A binder for the SPP1 family predicted phage head-tail adaptor from Bacillales faced a site of mixed chemistry. Exposed phenylalanine rings lay among acidic side chains, a lysine and a histidine, so the problem was to cover nonpolar surface while leaving the nearby polar groups with either water or a partner. All structures and outcomes described here were computed, not measured, and real binding may differ.

The target sequence was: MKTFDHQVQLIGLIEDTDESGFPTEEEQAKEPIFANQISVRSSEFWQAKQSGVKLDLVFEVHSFEYFGEEKLLFEGKEYKIERTYNKGDLTEMYCSRRDVDHGA

The starting design, a minibinder of 78 residues, was: SNEMIELYSELIKDFEKVETLEDLQEAIEKMDKVPFGEFEQYKRVILQNAKLAKNPKQVQQVKDAAIMILEWAIRQLQ

The two are predicted to dock like this:
Amino acid sequence: MKTFDHQVQLIGLIEDTDESGFPTEEEQAKEPIFANQISVRSSEFWQAKQSGVKLDLVFEVHSFEYFGEEKLLFEGKEYKIERTYNKGDLTEMYCSRRDVDHGA
Amino acid sequence: SNEMIELYSELIKDFEKVETLEDLQEAIEKMDKVPFGEFEQYKRVILQNAKLAKNPKQVQQVKDAAIMILEWAIRQLQ
Repeated sequence: MKTFDHQVQLIGLIEDTDESGFPTEEEQAKEPIFANQISVRSSEFWQAKQSGVKLDLVFEVHSFEYFGEEKLLFEGKEYKIERTYNKGDLTEMYCSRRDVDHGA
Repeated sequence: SNEMIELYSELIKDFEKVETLEDLQEAIEKMDKVPFGEFEQYKRVILQNAKLAKNPKQVQQVKDAAIMILEWAIRQLQ
């Protein structure tokens, strides 16, 4: 059963100003949304790894919550959204941890 | 709740008329006034993305998302 009991923050492009008043067009985490965490199936894991991508997590959200973002935050850690699969009402986001090799 | 279903149905009609950024903001104002209860987080998703919309494609994306969430919310209450 899908419980949607995890929270993620999709990272969008926000036009804003920094504290010094400089204009910015930068990535900002959006407000948290609920997501269902799905295990990466072995076939999908190995298939992606053969293409040079290590998938760590799959998140499922309502399709109306996904606006084409390329990254998300989960538990304070940034993940790249490598691909999505739109199933109609739900969208799966296949994620990799971008900074695993850099000590994060 | 039948009252919430009626409110959401009226909002769907408001969003169906959206074509321009100004139309979107008018529909968003109406949506903001409707309590979403257990669905409040989903309302905030629409409100936030409406603030980011700048061009007709983005207006259409928010319009479609708003209608989808409203239809989905009605289904949860039935």

The binder met the target with its third and fourth helices. Helix 3 ran past the target's Lys30, Glu31, Phe34 and Glu65, while helix 4 lay over the target's Phe64 and Phe67 and reached its Asp89. Each variant carried a single mutation and was compared with the parent sequence, meaning the best design up to that point.

The Q41Y variant ranked lower than the parent sequence. Gln41, in binder helix 3, had rested against the target's Phe34. Tyrosine could in principle stack with that ring, but the model could not place this variant on the target with confidence. The larger, stiffer side chain may have fitted the space less well than glutamine.

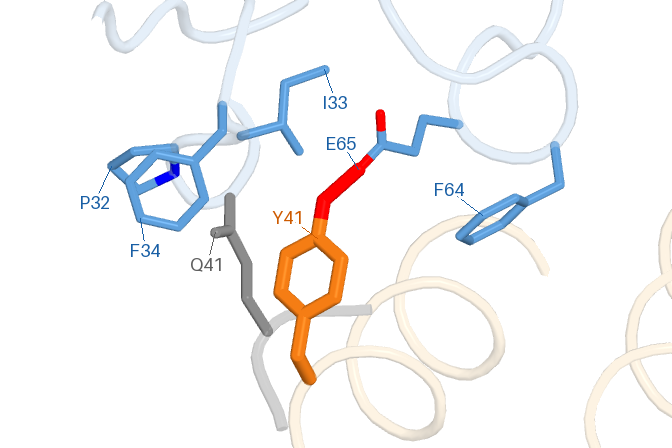
Q41Y near target Ile33, Phe34, Phe64 and Glu65, with the old side chain in gray, the new one in orange and target residues in blue. Here and below, any dashes link polar atoms that lie close in one sampled model; some don't hold up in repeat predictions, and the text doesn't count them.

Q41R, at the same position, was predicted to bind worse. Arginine is flexible like glutamine, yet no reliable complex emerged to show it keeping the contact with the target's Phe34. Since both replacements were larger than glutamine, limited room was a plausible shared cause.

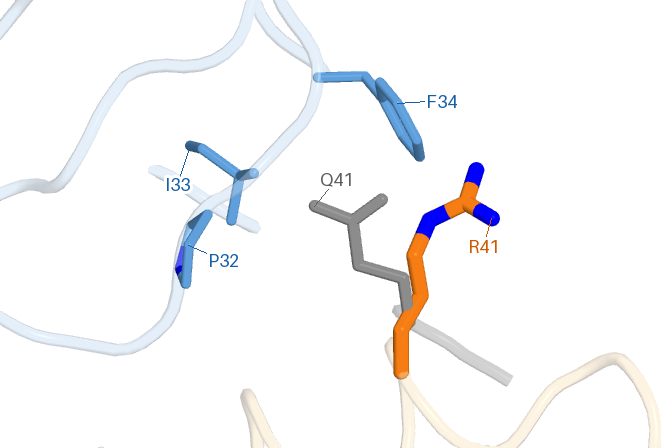
Q41R beside target Pro32, Ile33 and Phe34.

With A65I, in helix 4, predicted affinity was far lower. The methyl group of the binder's Ala65 had nestled against the target's Phe64 and Phe67, whereas the isoleucine variant had no well-defined binding position. Isoleucine branches close to the backbone and probably held the helix away from those rings.

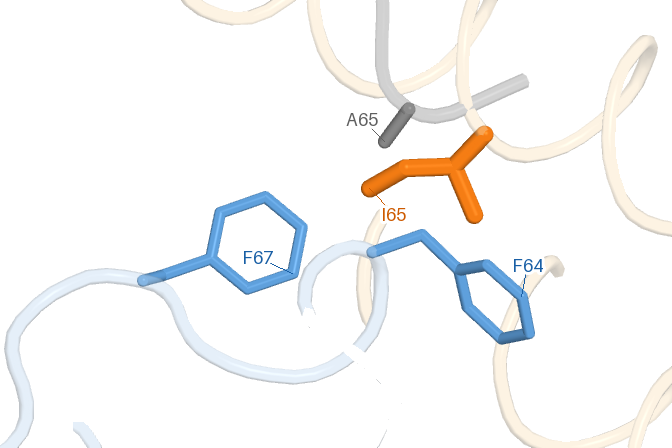
A65I with target Phe64 and Phe67.

The A65M mutation made the design less likely to bind, by the model. Its placement against the target's Phe64 and Phe67 became uncertain. Methionine is unbranched and can bend aside, which may explain why it cost less than isoleucine, but it still seemed too large for the space that alanine had filled.

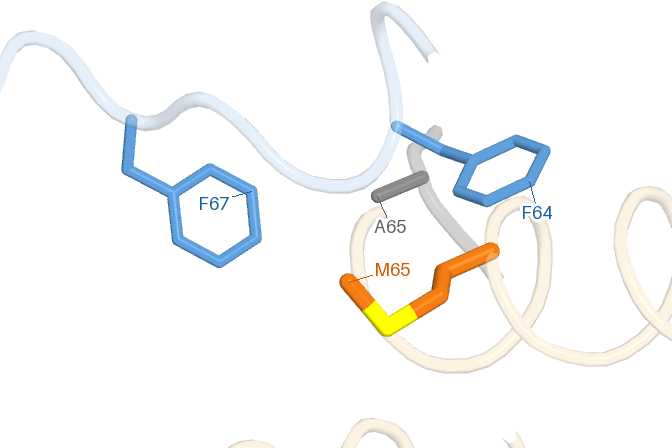
A65M next to the target's Phe64 and Phe67.

A65W was predicted to be severely damaging. An indole replaced the methyl group facing the target's Phe64 and Phe67, and the model found no convincing arrangement of the two proteins. All three larger hydrophobic residues had fared worse than alanine, suggesting that close approach mattered more here than added nonpolar surface.

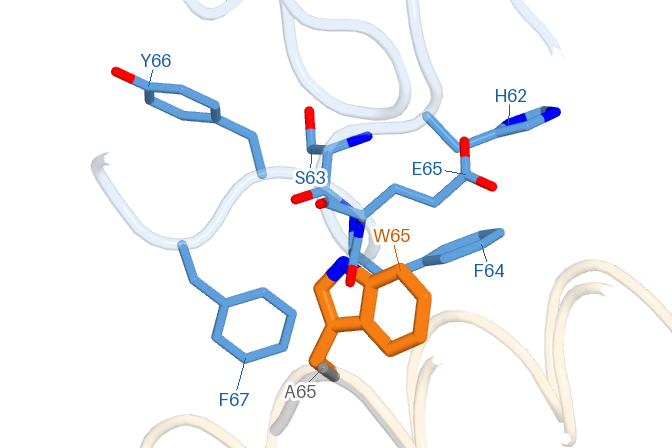
A65W laid onto the parent's pose, with target residues His62 through Phe67.

W72I, further along helix 4, ranked lower than the parent sequence. The binder's Trp72 had spanned the target's His62 and Phe64, and with isoleucine the docking was no longer dependable. A broad, flat ring can cover neighboring side chains together, and the compact aliphatic replacement probably lacked that reach.

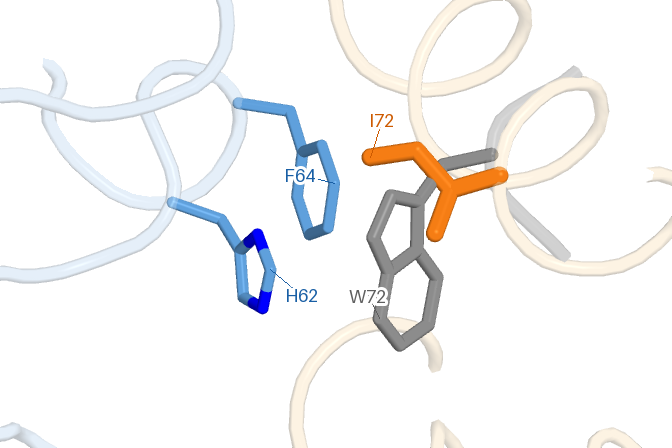
W72I superimposed on the parent's pose, beside target His62 and Phe64.

The N49D variant was predicted to bind far worse. Asn49, in binder helix 3, had formed a hydrogen bond to the target's Lys30 while lying against its Phe67. Aspartate might have paired with the lysine, but there was no trustworthy complex to support that. Because the shape hardly changed, the likely costs were a charge partly buried beside an aromatic ring or the loss of the amide's donor group.

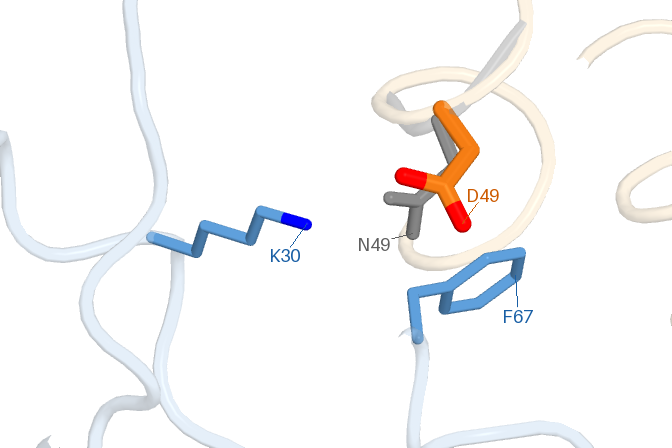
N49D overlaid on the parent's pose, with target Lys30 and Phe67.

Predicted affinity was lower for V45A. The binder's Val45, in helix 3, had leaned on the target's Glu65, and trimming it left the binding mode unresolved. Glutamate has a nonpolar stem that valine can cover, and alanine may have been too short to do the same.

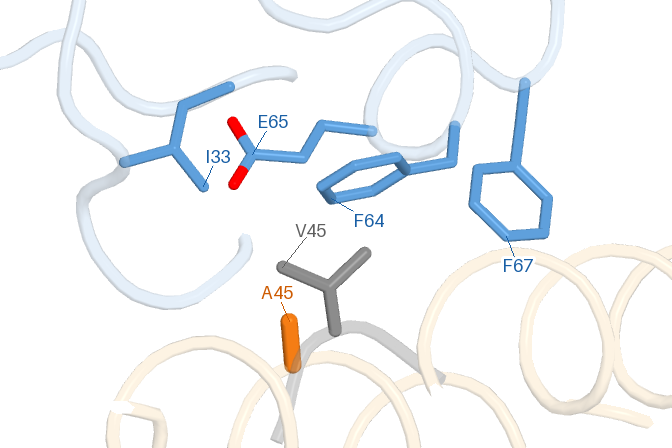
V45A among target Ile33, Phe64, Glu65 and Phe67.

M68Q ranked higher, and this variant became the parent sequence. Both the old methionine and the new glutamine, in helix 4, lay against the target's Phe64, so the contacts alone did not explain the gain. One possibility was that this position was partly exposed, where glutamine could touch the ring with its stem and keep its amide in water.

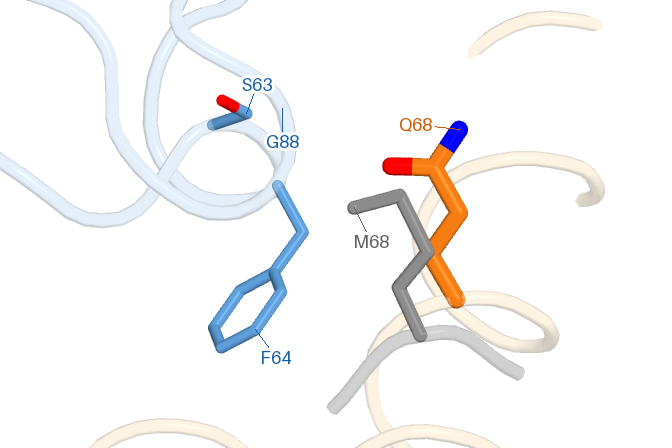
M68Q near target Ser63, Phe64 and Gly88.

On that new background, N49I was far less likely to bind, by the model. Isoleucine might have suited the target's Phe67, but it could not reproduce asparagine's hydrogen bond to the target's Lys30, and the variant had no settled position. Together with N49D, this pointed to a need for a side chain both polar and neutral.

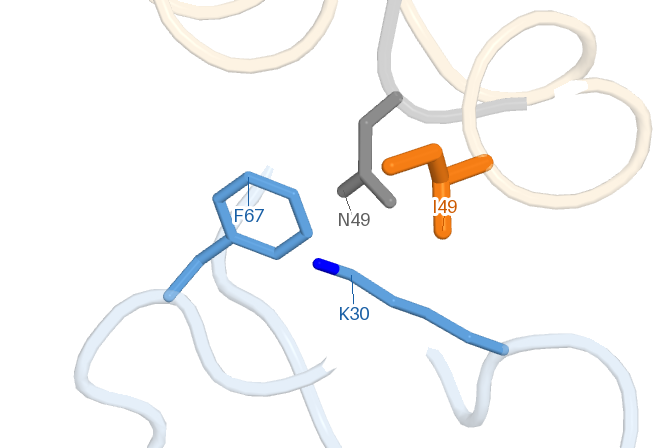
N49I with the target's Lys30 and Phe67.

The Y42N variant ranked far lower than the parent sequence. Tyr42, in binder helix 3, had contacted the target's His62, Phe64 and Glu65 and was hydrogen-bonded to that histidine. With asparagine, the model could not locate the binder reliably. The short amide remained polar but presumably could neither reach as far nor replace the ring's surface.

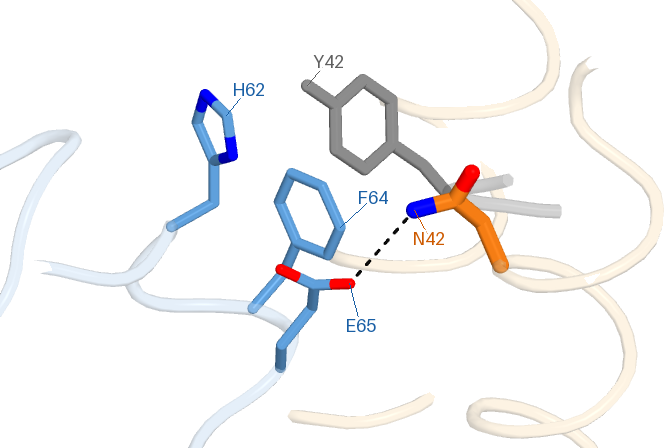
Y42N facing target His62, Phe64 and Glu65.

I46L, also in helix 3, was predicted to be damaging. The binder's Ile46 had only grazed the target's Phe64 and Phe67, yet exchanging it for its isomer left the complex uncertain. Such marginal contacts did not account for the result, although the altered branching may have disturbed neighboring binder side chains.

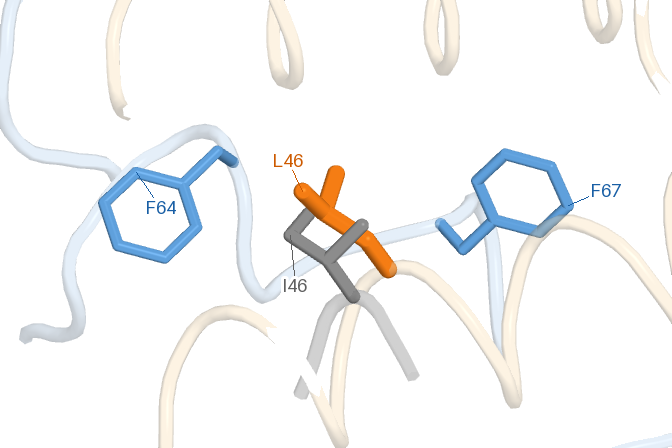
I46L near target Phe64 and Phe67.

Q68Y gave a lower predicted affinity, so glutamine stayed. Tyrosine kept the contact with the target's Phe64, but the interface changed elsewhere. The binder's Val45, Lys54 and Gln58 gained contacts with the target's Phe64, Glu15 and Phe67, respectively. Meanwhile, binder Gln41 lost target Phe34, and binder Tyr42 lost target His62 and Glu65. The bulky ring appeared to shift the binder, trading established helix 3 contacts for less useful ones.

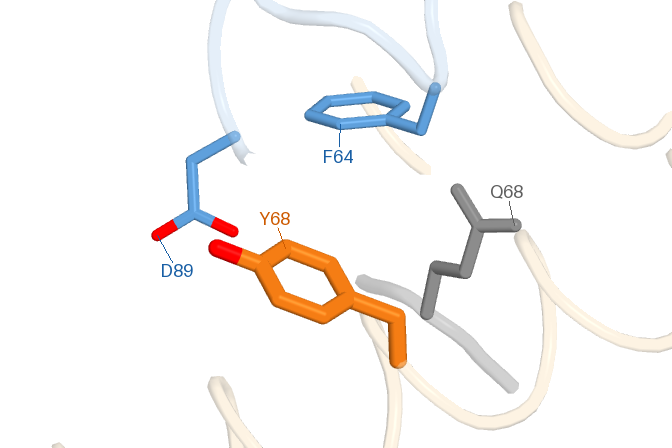
Q68Y with target Phe64 and Asp89.

The N55K variant was predicted to bind far better and became the parent sequence, with M68Q retained. Asn55, in the binder loop between helices 3 and 4, had scarcely reached the target's Glu15, whereas lysine formed a salt bridge with it. The added length and positive charge probably turned a glancing encounter into an anchor outside the aromatic patch.

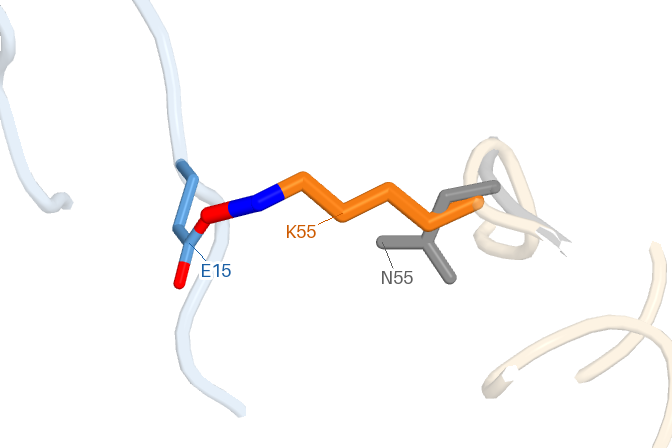
N55K beside target Glu15.

Predicted affinity was far lower with Y42M. The binder's tyrosine had again been seated against the target's His62, Phe64 and Glu65, and the methionine variant could not be docked with any certainty. Neither a small polar residue nor a flexible hydrophobic one had replaced it, which suggested that the ring, perhaps with its hydroxyl, was important.

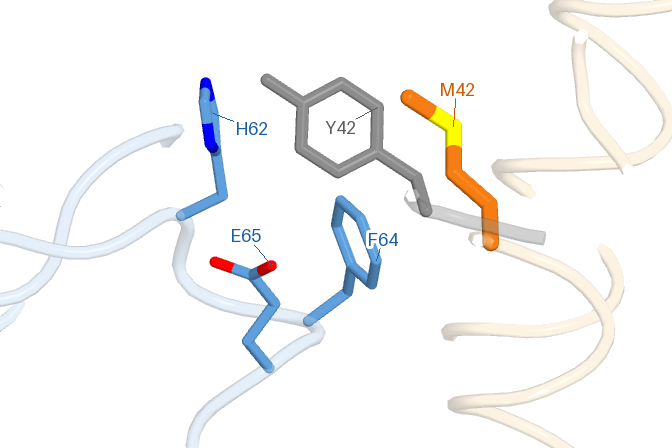
Y42M alongside target His62, Phe64 and Glu65.

Q60A was predicted to be tolerated, ranking about level with the parent sequence, and was not carried forward. Neither glutamine nor alanine at this helix 4 position made a persistent contact with the target, consistent with a side chain that had little part in the interface.

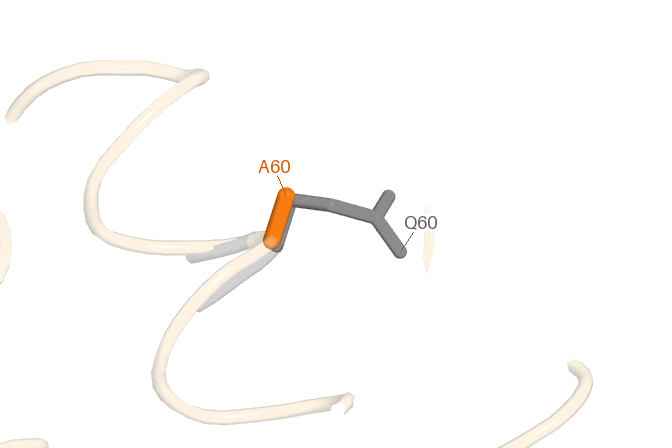
Q60A, with no target residue near enough to be drawn.

I69L ranked higher than the parent sequence and was kept. Leucine, like isoleucine before it, lay against the target's Phe64 from helix 4. The new contacts arose elsewhere: binder Leu52 met the target's Ile14, and binder Gln68 formed a hydrogen bond to the backbone of the target's Gly88. Leucine branches farther from the backbone and generally suits helices better, which may have let the binder settle more closely.

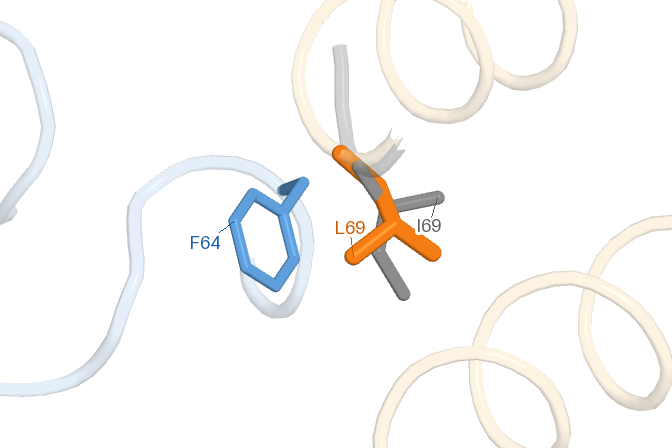
I69L against target Phe64.

The best design overall combined M68Q, N55K and I69L. It ranked far higher than the starting design, and its interface was predicted with confidence.

Its sequence was: SNEMIELYSELIKDFEKVETLEDLQEAIEKMDKVPFGEFEQYKRVILQNAKLAKKPKQVQQVKDAAIQLLEWAIRQLQ

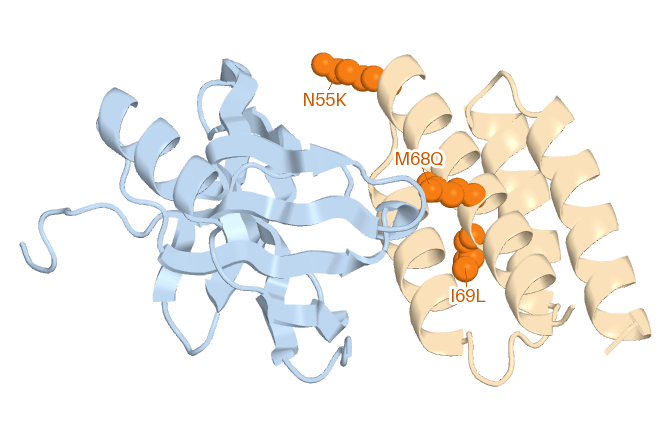
The whole final complex, with the target in pale blue, the binder in pale orange and the side chains changed by M68Q, N55K and I69L as orange spheres.

Taken together, the predictions favored a binder that fitted closely around the target's Phe64 and Phe67. On the binder, this meant aromatic side chains at Tyr42 and Trp72, both against the target's His62 and Phe64, with a very small residue at position 65 and leucine at 69. Along helix 3, the model preferred glutamine at 41, the branched Val45 and Ile46, and a neutral amide at 49 between the target's Lys30 and Phe67.

Around that center, the predictions favored polar side chains able to reach a partner, with binder Lys55 meeting target Glu15 and binder Gln68 meeting the backbone of target Gly88. The final interface also included binder Gln48 against target Lys30 and Glu31, binder Leu52 against target Ile14, and a salt bridge from binder Arg75 to target Asp89, though no mutation tested these. The changes most strongly disfavored were isoleucine or tryptophan at binder position 65, loss of the ring at 42, and an acidic or aliphatic residue at 49. Larger residues at 41, smaller ones at 45 and 72, leucine at 46, methionine at 65 and tyrosine at 68 were also predicted to weaken binding.